# Tuning a nanobody against a Dabb family protein

The target is a Dabb family protein from Kiritimatiellota, or possibly one domain of it: MIKHIVIWTMKEEATLEQKTEMKNRLEALDGKVSELRKIEVGIDDDSGTISLTSEFDSIDDLNAYQEHPDHQAVVGLVRTLVCSRIACDYTA

The starting binder is a 120-residue nanobody: QVKLQQSGGGLVQPGGSLRLSCAASESSFSAKYMGWYRQAPGNQRELVATISRSGITFYADSVKGRFTISRDNAKNTVYLQMNNLEPGDTAVYYCNLDLWPPGRGELFYWGQGTQVTVSS

Co-folded model of the target and the binder:
């Protein structure tokens, strides 16, 4: 079991509507990407961050998820809204 | 400090072609994500195309069939071939790369922008 945890720092100009769209688009990958076992996205407006928690059976499945066309389309949106990204991938 | 060097923009007539390139100053880092974005005056920056490490591509509908993204993984360089250009393609074009330098996390890098102008 691979846990994939991501925290983004959001751009100051990102609106709540844009942050909500980002959350919804990421969570909609559930059921579209077969390698993705679980996904949850949280918005922390106080800190100006958005977090993602996700699970995969293996590192190969995580890599396949990241290369999936539907994921790449969502990353395109994400890159317009964020300043930075930090990720933690660990075996559980 | 890693910097992205963009080249290839300019002025072109409708129907013309341009090829943009964007290279990381440090090529030893692996890049998982490479993409091209554009921003016309008064608009938000929008996605044009992306390419995965393995070569899987995504294109905005407005450029499908006219633009081709490609990458050279050894040089951490991304290219955008733009054919049959239209006045609506006029914008500043930005590349975006994710690089994994030694240490934790991904670092985002944006190019400085290259003007593309399509006019007769």
């Amino acid at each position: 079991m691979i846990k994939h945890i991501v925290i983004w720092t959001m751009k100051e100009e990102a609106t709540l509507e844009q942050k909500t769209e980002m959350k919804n688009r990421l969570e909609a990958l559930d059921g579209k990407v077969s390698e993705l076992r679980k996904i949850e996205v949280g918005i922390d407006d106080d800190s100006g961050t958005i977090s993602l928690t996700s699970e995969f059976d293996s590192i190969d499945d995580l890599n396949a998820y990241q290369e999936h066309p539907d994921h790449q389309a969502v990353v395109g949106l994400v890159r317009t809204l964020v300043c930075s990204r930090i990720a933690c991938d660990y075996t559980a | 400090q890693v910097k992205l060097q963009q080249s290839g923009g300019g002025l072109v007539q409708p129907g013309g072609s341009l090829r943009l390139s964007c290279a990381a100053s440090e090529s030893s880092f692996s890049a998982k994500y490479m993409g091209w974005y554009r921003q016309a005056p008064g608009n938000q920056r929008e996605l044009v195309a992306t390419i995965s490490r393995s070569g899987i591509t995504f294109y905005a509908d407005s450029v499908k069939g006219r633009f081709t993204i490609s990458r050279d993984n050894a040089k951490n360089t991304v290219y955008l071939q733009m054919n049959n250009l239209e006045p609506g393609d006029t914008a500043v074009y930005y590349c975006n790369l994710d690089l994994w330098p030694p240490g934790r996390g991904e670092l985002f890098y944006w190019g400085q922008g290259t003007q593309v102008t399509v006019s007769s």

The site spans a helical stretch of the target, from Gln66 to Thr80, and a neighboring strand around Arg85. The nanobody's CDR1 and CDR2 face the Gln66 end, its framework covers the target's Gly76 and Arg79, and CDR3 reaches from Arg79 to the strand. Numbering runs sequentially along each chain, with no antibody scheme.

All structures and binding outcomes here are computed predictions, not measurements. Each variant carries substitutions in the nanobody and is compared with the baseline, the best design up to that point.

1. Tyr33Trp/Ser52Gly changes a CDR1 residue lying against the target's Val75 and a CDR2 residue beside its Glu67. We'd expect this variant to bind more weakly than the baseline. No reliable pose emerges, so there are no new contacts to read. A bulkier ring or the loss of serine's hydroxyl could be responsible.

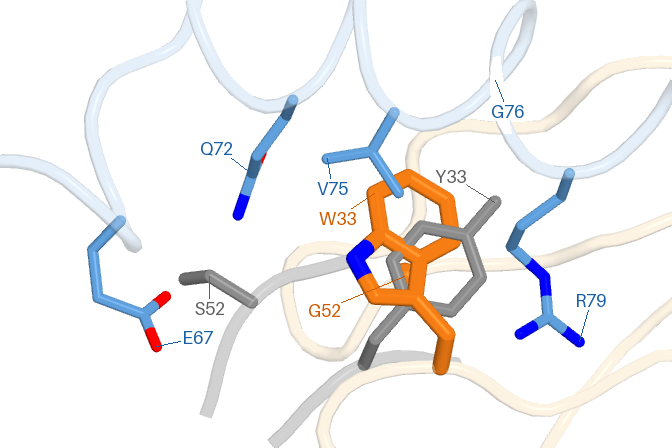
Tyr33Trp/Ser52Gly near the target's Glu67, Gln72 and Val75, with old side chains in gray, new ones in orange and target residues in blue. Only one of the repeated predictions is pictured each time, with dashes for its possible hydrogen bonds; some don't hold up in repeat predictions, and the text doesn't count them.

2. Tyr33His/Ser52Lys revisits the same positions, next to the target's Val75 and Glu67. Probably, it leaves the binder holding on far less tightly. The pose is again uncertain. Lysine might seem a natural partner for glutamate, but any such benefit fails to show in this combination.

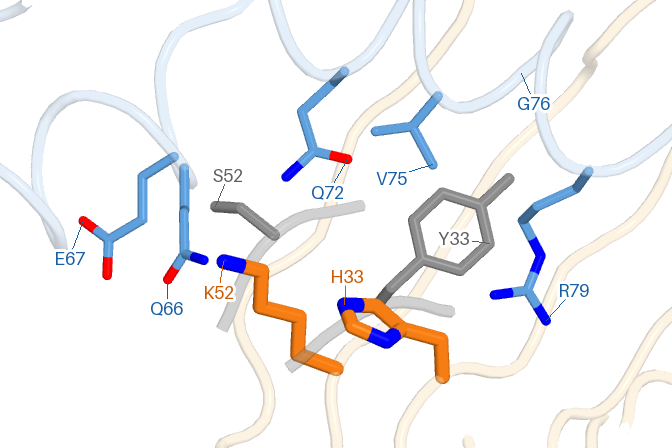
Tyr33His/Ser52Lys with the target's Glu67, Gln72 and Val75.

3. Arg104Thr/Gly105Leu replaces two CDR3 residues that have no consistent contact with the target. Engagement is predicted to intensify greatly, and the pair joins the baseline. Leu105 now rests against the target's Ile86, while Thr104 finds no lasting partner. The hydrophobic contact may help, as may removing a positive charge near the target's Arg85, but their shares can't be separated.

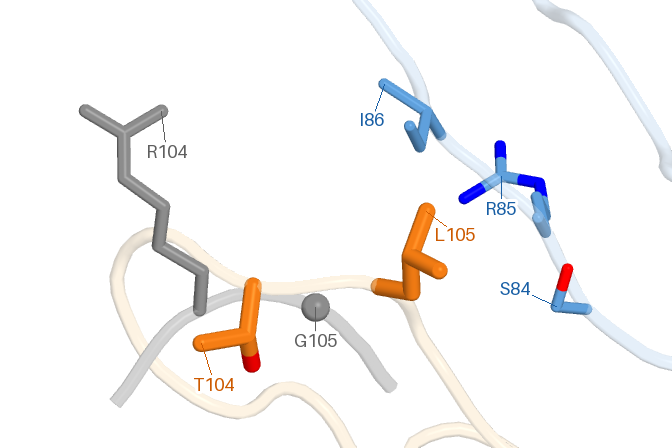
Arg104Thr/Gly105Leu by the target's Ser84, Arg85 and Ile86, with the old binder laid onto the new pose.

4. Glu106Ser alters a CDR3 residue that meets the target's Arg85 through a salt bridge, side-chain packing and a hydrogen bond between backbones. In this variant, modelled recognition of the target is poorer. Serine keeps the packing and the backbone bond but cannot form the salt bridge, which suggests that the negative charge itself matters.

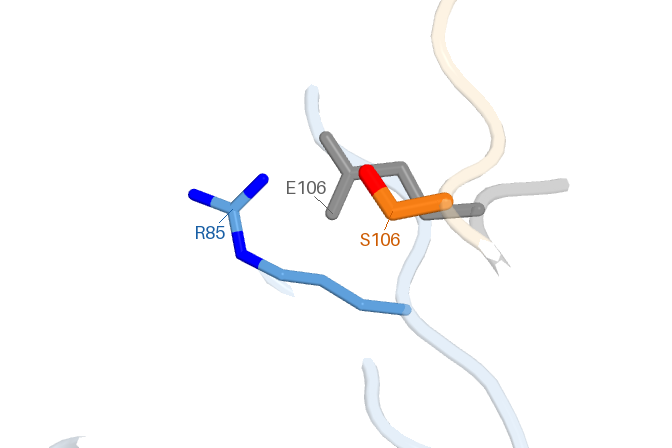
Glu106Ser beside the target's Arg85.

5. Ile56Val shortens a CDR2 side chain that lies against the target's Glu67 and Pro69, at a position also linked to its Gln72 by a backbone hydrogen bond. We'd expect binding to be much weaker than the baseline's. The variant has no dependable pose, leaving the cause open. Valine is only one carbon smaller, so this spot may need isoleucine's full reach.

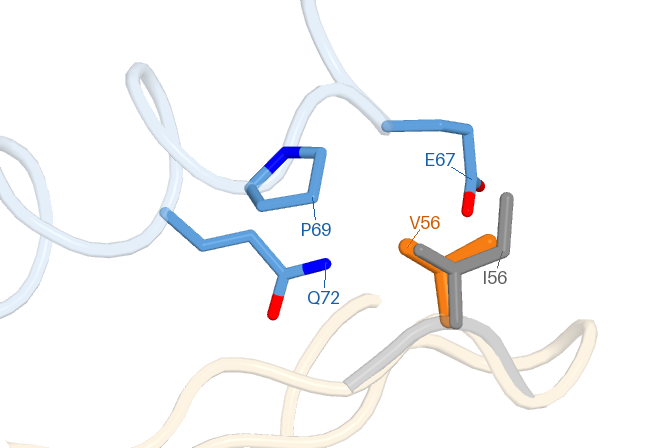
Ile56Val by the target's Glu67, Pro69 and Gln72, with the variant laid onto the earlier design's pose.

6. Leu105Ile/Phe108Ile changes two CDR3 residues: Leu105 touches the target's Ile86, and Phe108 nestles among its Arg79, Val82, Ser84 and Arg85. The pair probably loosens binding a great deal, and the binder can't be placed with confidence. Isoleucine is hydrophobic too, but it branches close to the backbone and has no flat face, so shape may be the problem at either position.

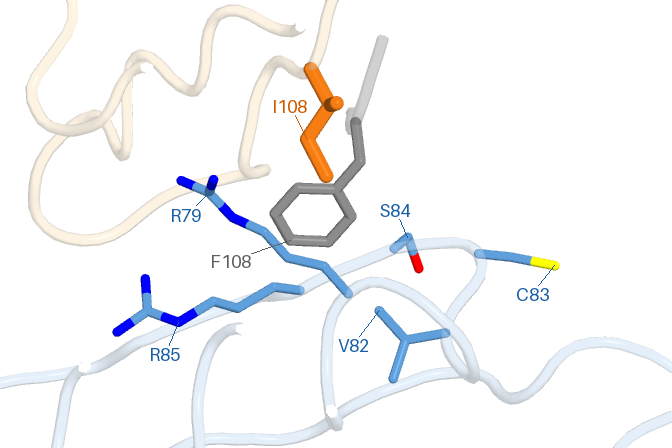
Phe108Ile among the target's Arg79, Val82, Ser84 and Arg85.

7. Phe58Tyr/Asn96Met swaps a CDR2 ring resting on the target's Ala73 and a CDR3 amide hydrogen-bonded to its Arg79. Predicted engagement strengthens, and both substitutions are carried forward. Tyr58 reaches Pro69 as well as Ala73, and Met96 lies along Arg79, whose long side chain offers nonpolar surface as well as charge.

   Elsewhere, the binder's Tyr37 gains a hydrogen bond to Arg79, Asp98 a salt bridge to the target's Arg85, and Trp100 a contact with its His4. The binder's Tyr33 leaves the target's His71, Val75 and Arg79. The gain may come from this wider resettling, and neither substitution can claim it alone.

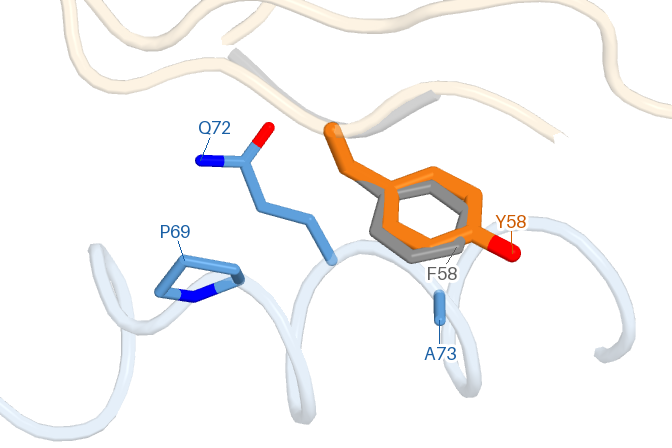
Phe58Tyr with the target's Pro69, Gln72 and Ala73.

8. Tyr33Leu/Thr50Ile makes two hydrogen-bonding positions nonpolar. Tyr33 now bonds to the backbone of the target's Gln66 and presses against Gln66 and Gln72, while Thr50 in CDR2 bonds to Gln72. Recognition is predicted to be far poorer. Both new side chains only graze the helix, and the binder's Ile56 loses the target's Pro69. This glutamine-lined patch seems to need polar partners.

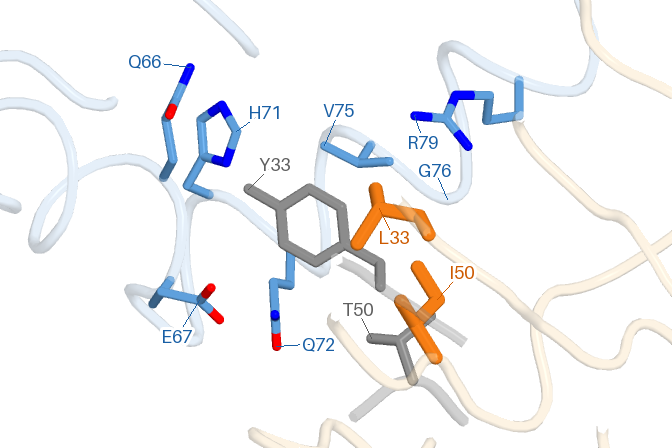
Tyr33Leu/Thr50Ile facing the target's Gln66, Gln72, Val75 and Arg79.

9. Ser52Thr adds a methyl group to a residue that touches and hydrogen-bonds to the target's Glu67. For this variant, we'd expect stronger binding, and it becomes the baseline. Thr52 keeps both interactions and also reaches the target's Gln72, as does the binder's Tyr58. The methyl likely fills a little space while the hydroxyl goes on doing its job.

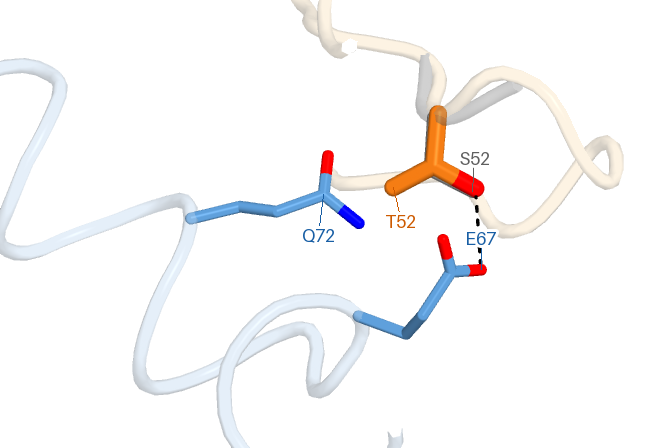
Ser52Thr beside the target's Glu67 and Gln72.

10. Tyr33Ser/Ile51Phe shrinks the residue that meets the target's Gln66 and Gln72, and enlarges a CDR2 residue that just brushes Gln72. Probably, it leaves the binder gripping much less tightly. Ser33 bonds to the target's Arg79 instead, Phe51 has no regular partner, and the binder's Lys32 loses Gln66. Serine is presumably too short to stand in for tyrosine, though Phe51 may also disturb its loop.

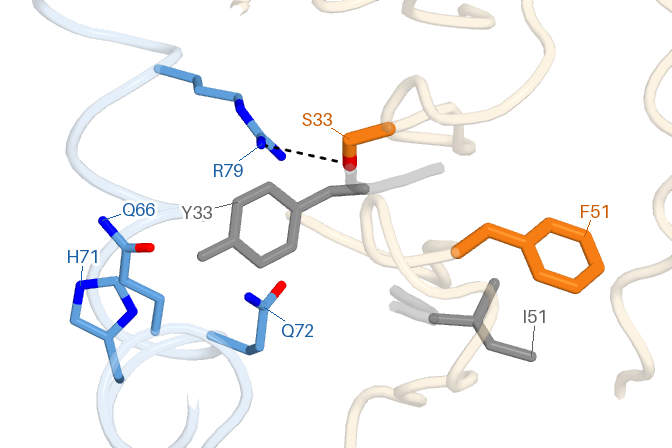
Tyr33Ser/Ile51Phe near the target's Gln66, Gln72 and Arg79.

11. Pro101Val/Leu107Lys edits CDR3, where Pro101 has no persistent target contact and Leu107 lies against the target's Ser84. Engagement is computed to increase, and the pair enters the baseline. Val101 stays off the target, Lys107 only skims its Cys83, and the binder's Lys32 loses a hydrogen bond to the target's Gln66. The contacts don't explain this gain.

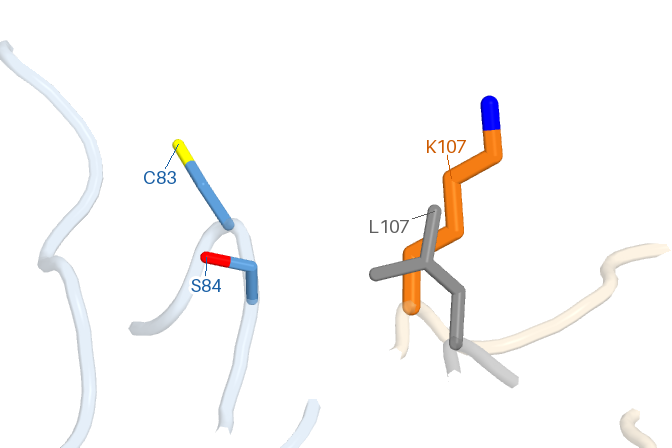
Leu107Lys near the target's Cys83 and Ser84.

12. Ile51Pro replaces the CDR2 residue that lightly touches the target's Gln72. In this variant, predicted recognition is much poorer. Pro51 makes no stable contact. The binder's Ser54 gains interactions with the target's Glu67, but Lys32 and Tyr33 lose ones with its Gln66. Since phenylalanine here also accompanied a large drop, Ile51 may support the shape of the binding surface, a role that proline's constrained backbone would fill badly.

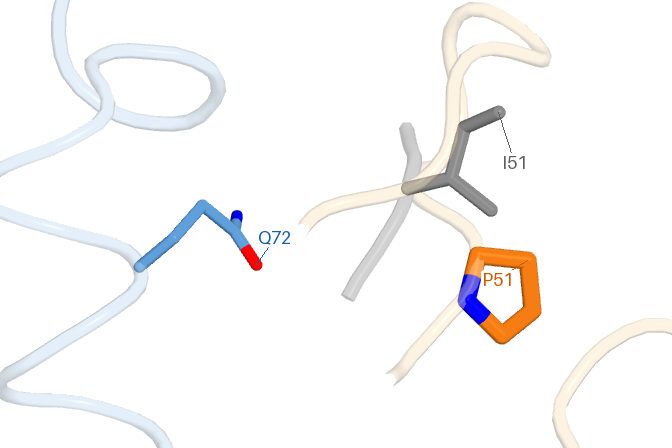
Ile51Pro near the target's Gln72.

13. Tyr33Asp puts a short acid in place of the ring that contacts the target's Gln66 and Gln72. We'd expect binding to fall far below the baseline's. Asp33 forms a salt bridge with the target's Arg79 and a hydrogen bond to Gln72, which sounds attractive. But it gives up Gln66, as does the binder's Lys32, and Tyr37 loses its hold on Arg79. The new charge pair apparently can't repay the interactions it displaces.

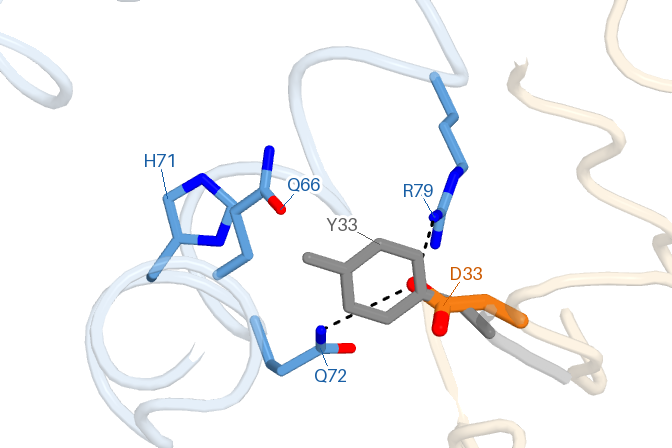
Tyr33Asp among the target's Gln66, Gln72 and Arg79.

14. Thr104Gln/Lys107Met changes two CDR3 residues at the rim, the first skimming the target's Arg85 and Ile86, the second its Cys83. The pair probably leaves binding about as tight as before, and the baseline stands. Gln104 has the same faint contacts, and Met107 adds only a light touch on the target's Ser84. Both positions appear to allow some variety.

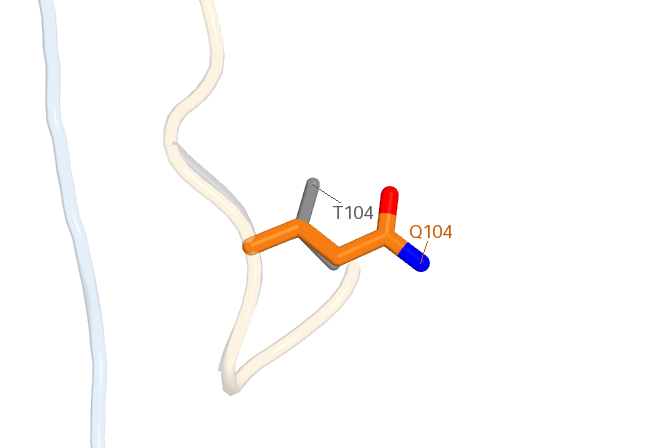
Thr104Gln, with no target residue close enough to be drawn.

15. Asp98Glu/Gly103Arg lengthens a CDR3 acid that forms salt bridges with the target's Arg79 and Arg85, and replaces a glycine whose backbone bonds to that of its Ala87. Modelled engagement wanes sharply. Glu98 keeps only the bridge to Arg79, and Arg103 loses the backbone bond. Aspartate's length may suit the gap between the arginines, and glycine's flexibility may let the loop meet the strand. Either loss could drive the result.

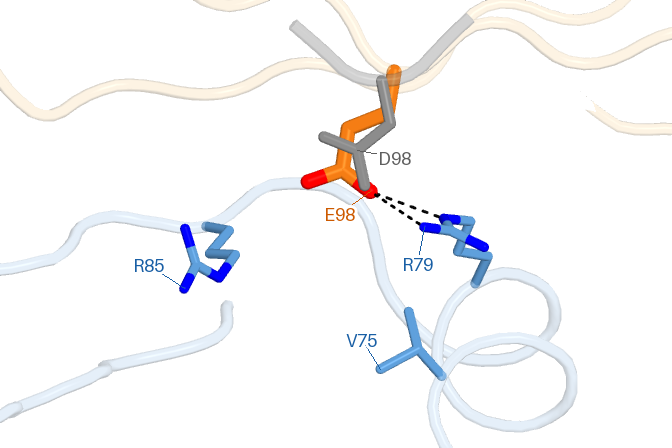
Asp98Glu with the target's Arg79 and Arg85.

16. Thr52Val/Phe108Met removes the hydroxyl that bonds to the target's Glu67 and the ring lying on its Arg79, Val82 and Arg85. Recognition is expected to be far poorer. Val52 keeps threonine's packing without the hydrogen bond, and Met108 trades Arg85 for the target's Cys83. The binder's Asp98 also loses its bridge to Arg85. Both replacements are close in size to the originals, hinting that size alone isn't enough for at least one position.

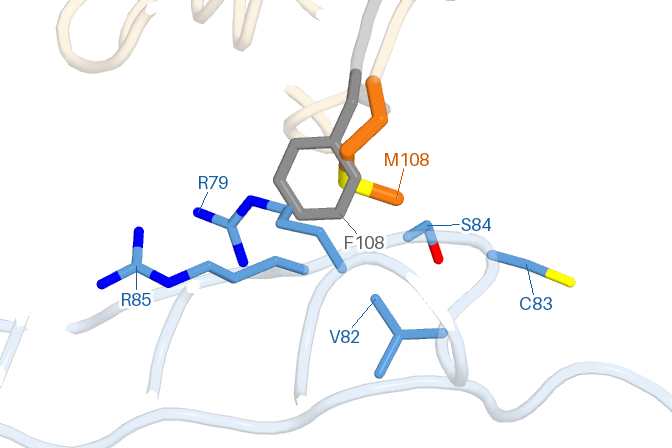
Phe108Met among the target's Arg79, Val82, Cys83 and Arg85.

17. Thr52His/Trp100Thr changes the partner of the target's Glu67 and Gln72, along with a CDR3 ring spread across its His4, Arg85 and Ala87. For this variant, we'd expect much weaker binding. Neither new residue keeps a consistent contact, and the binder's Thr50 loses its bond to Gln72. Histidine may be too bulky for its spot, and threonine too small to cover the strands.

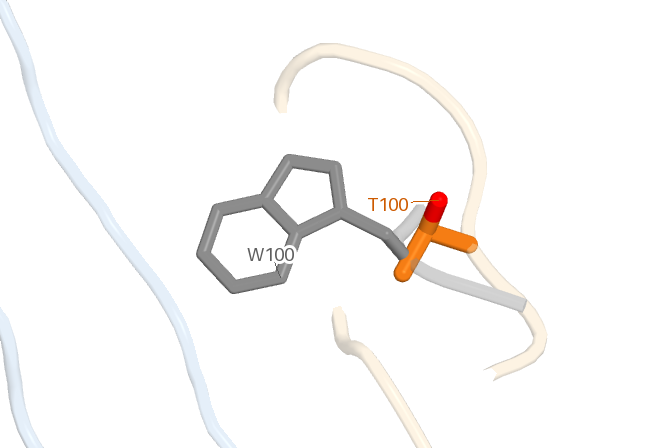
Trp100Thr, with the old binder laid onto the new pose and no target residue close enough to be drawn.

18. Tyr33Asn/Ile56Asn places small amides where tyrosine meets the target's Gln66 and Gln72 and isoleucine meets its Glu67, Pro69 and Gln72. This probably leaves the binder far less tightly attached. Asn33 shifts to the target's Arg79, while Asn56 gains a hydrogen bond to Glu67 but loses Pro69 and Gln72. As with valine at 56, the result fits a need for isoleucine's nonpolar bulk, though the loss of Tyr33 could account for it too.

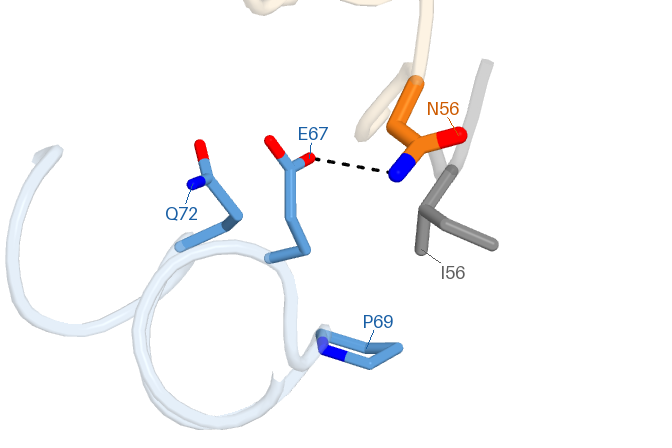
Ile56Asn by the target's Glu67, Pro69 and Gln72.

The best design overall is variant 11, which combines Ser52Thr/Phe58Tyr/Asn96Met/Pro101Val/Arg104Thr/Gly105Leu/Leu107Lys. It is predicted to bind far better than the starting nanobody, with a confidently modelled interface.

Its sequence is: QVKLQQSGGGLVQPGGSLRLSCAASESSFSAKYMGWYRQAPGNQRELVATITRSGITYYADSVKGRFTISRDNAKNTVYLQMNNLEPGDTAVYYCMLDLWVPGTLEKFYWGQGTQVTVSS

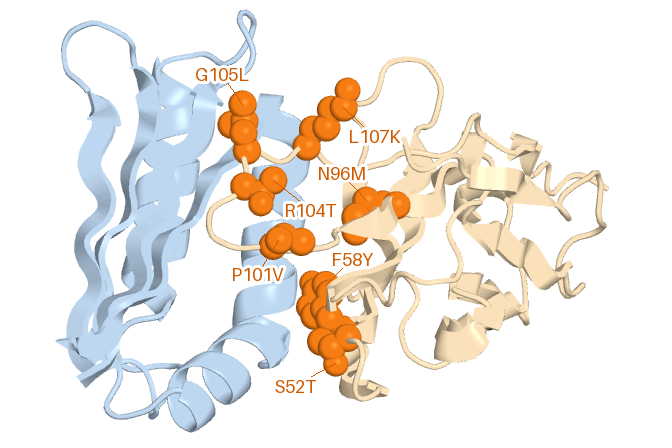
The final complex, with the target in pale blue, the binder in pale orange and side chains that differ from the start as orange spheres.

So what does this target want? Along its Gln66 to Ala73 stretch, the predictions favor hydroxyl groups backed by close packing. That means the binder's Tyr33 reaching Gln66, Thr50 bonding to Gln72, and Thr52 and Ser54 bonding to Glu67, with Ile56 and Tyr58 covering Pro69. The single substitutions make the clearest case for Tyr33, Thr52 and Ile56, and for keeping proline out of position 51.

Around the target's Arg79 and Arg85, they favor acids at Asp98 and Glu106, surrounded by large side chains: Tyr37, Met96, Phe108 and Trp110 against Arg79, and Trp100 over His4, Arg85 and Ala87. Gly103 and Glu106 pair their backbones with the target's strand, and Leu105 sits alongside, on its Ser84 in the final pose. Much of this evidence comes from paired substitutions or from the pose alone, so individual roles are less certain. The binder's positions 104 and 107 look more forgiving.

The predictions disfavor replacing Tyr33, trimming Ile56, removing the charge at 106, and combinations that give up the hydroxyls at 50 and 52, the glycine at 103 or the rings at 100 and 108. They also warn against adding a salt bridge or hydrogen bond at the cost of contacts that already fit.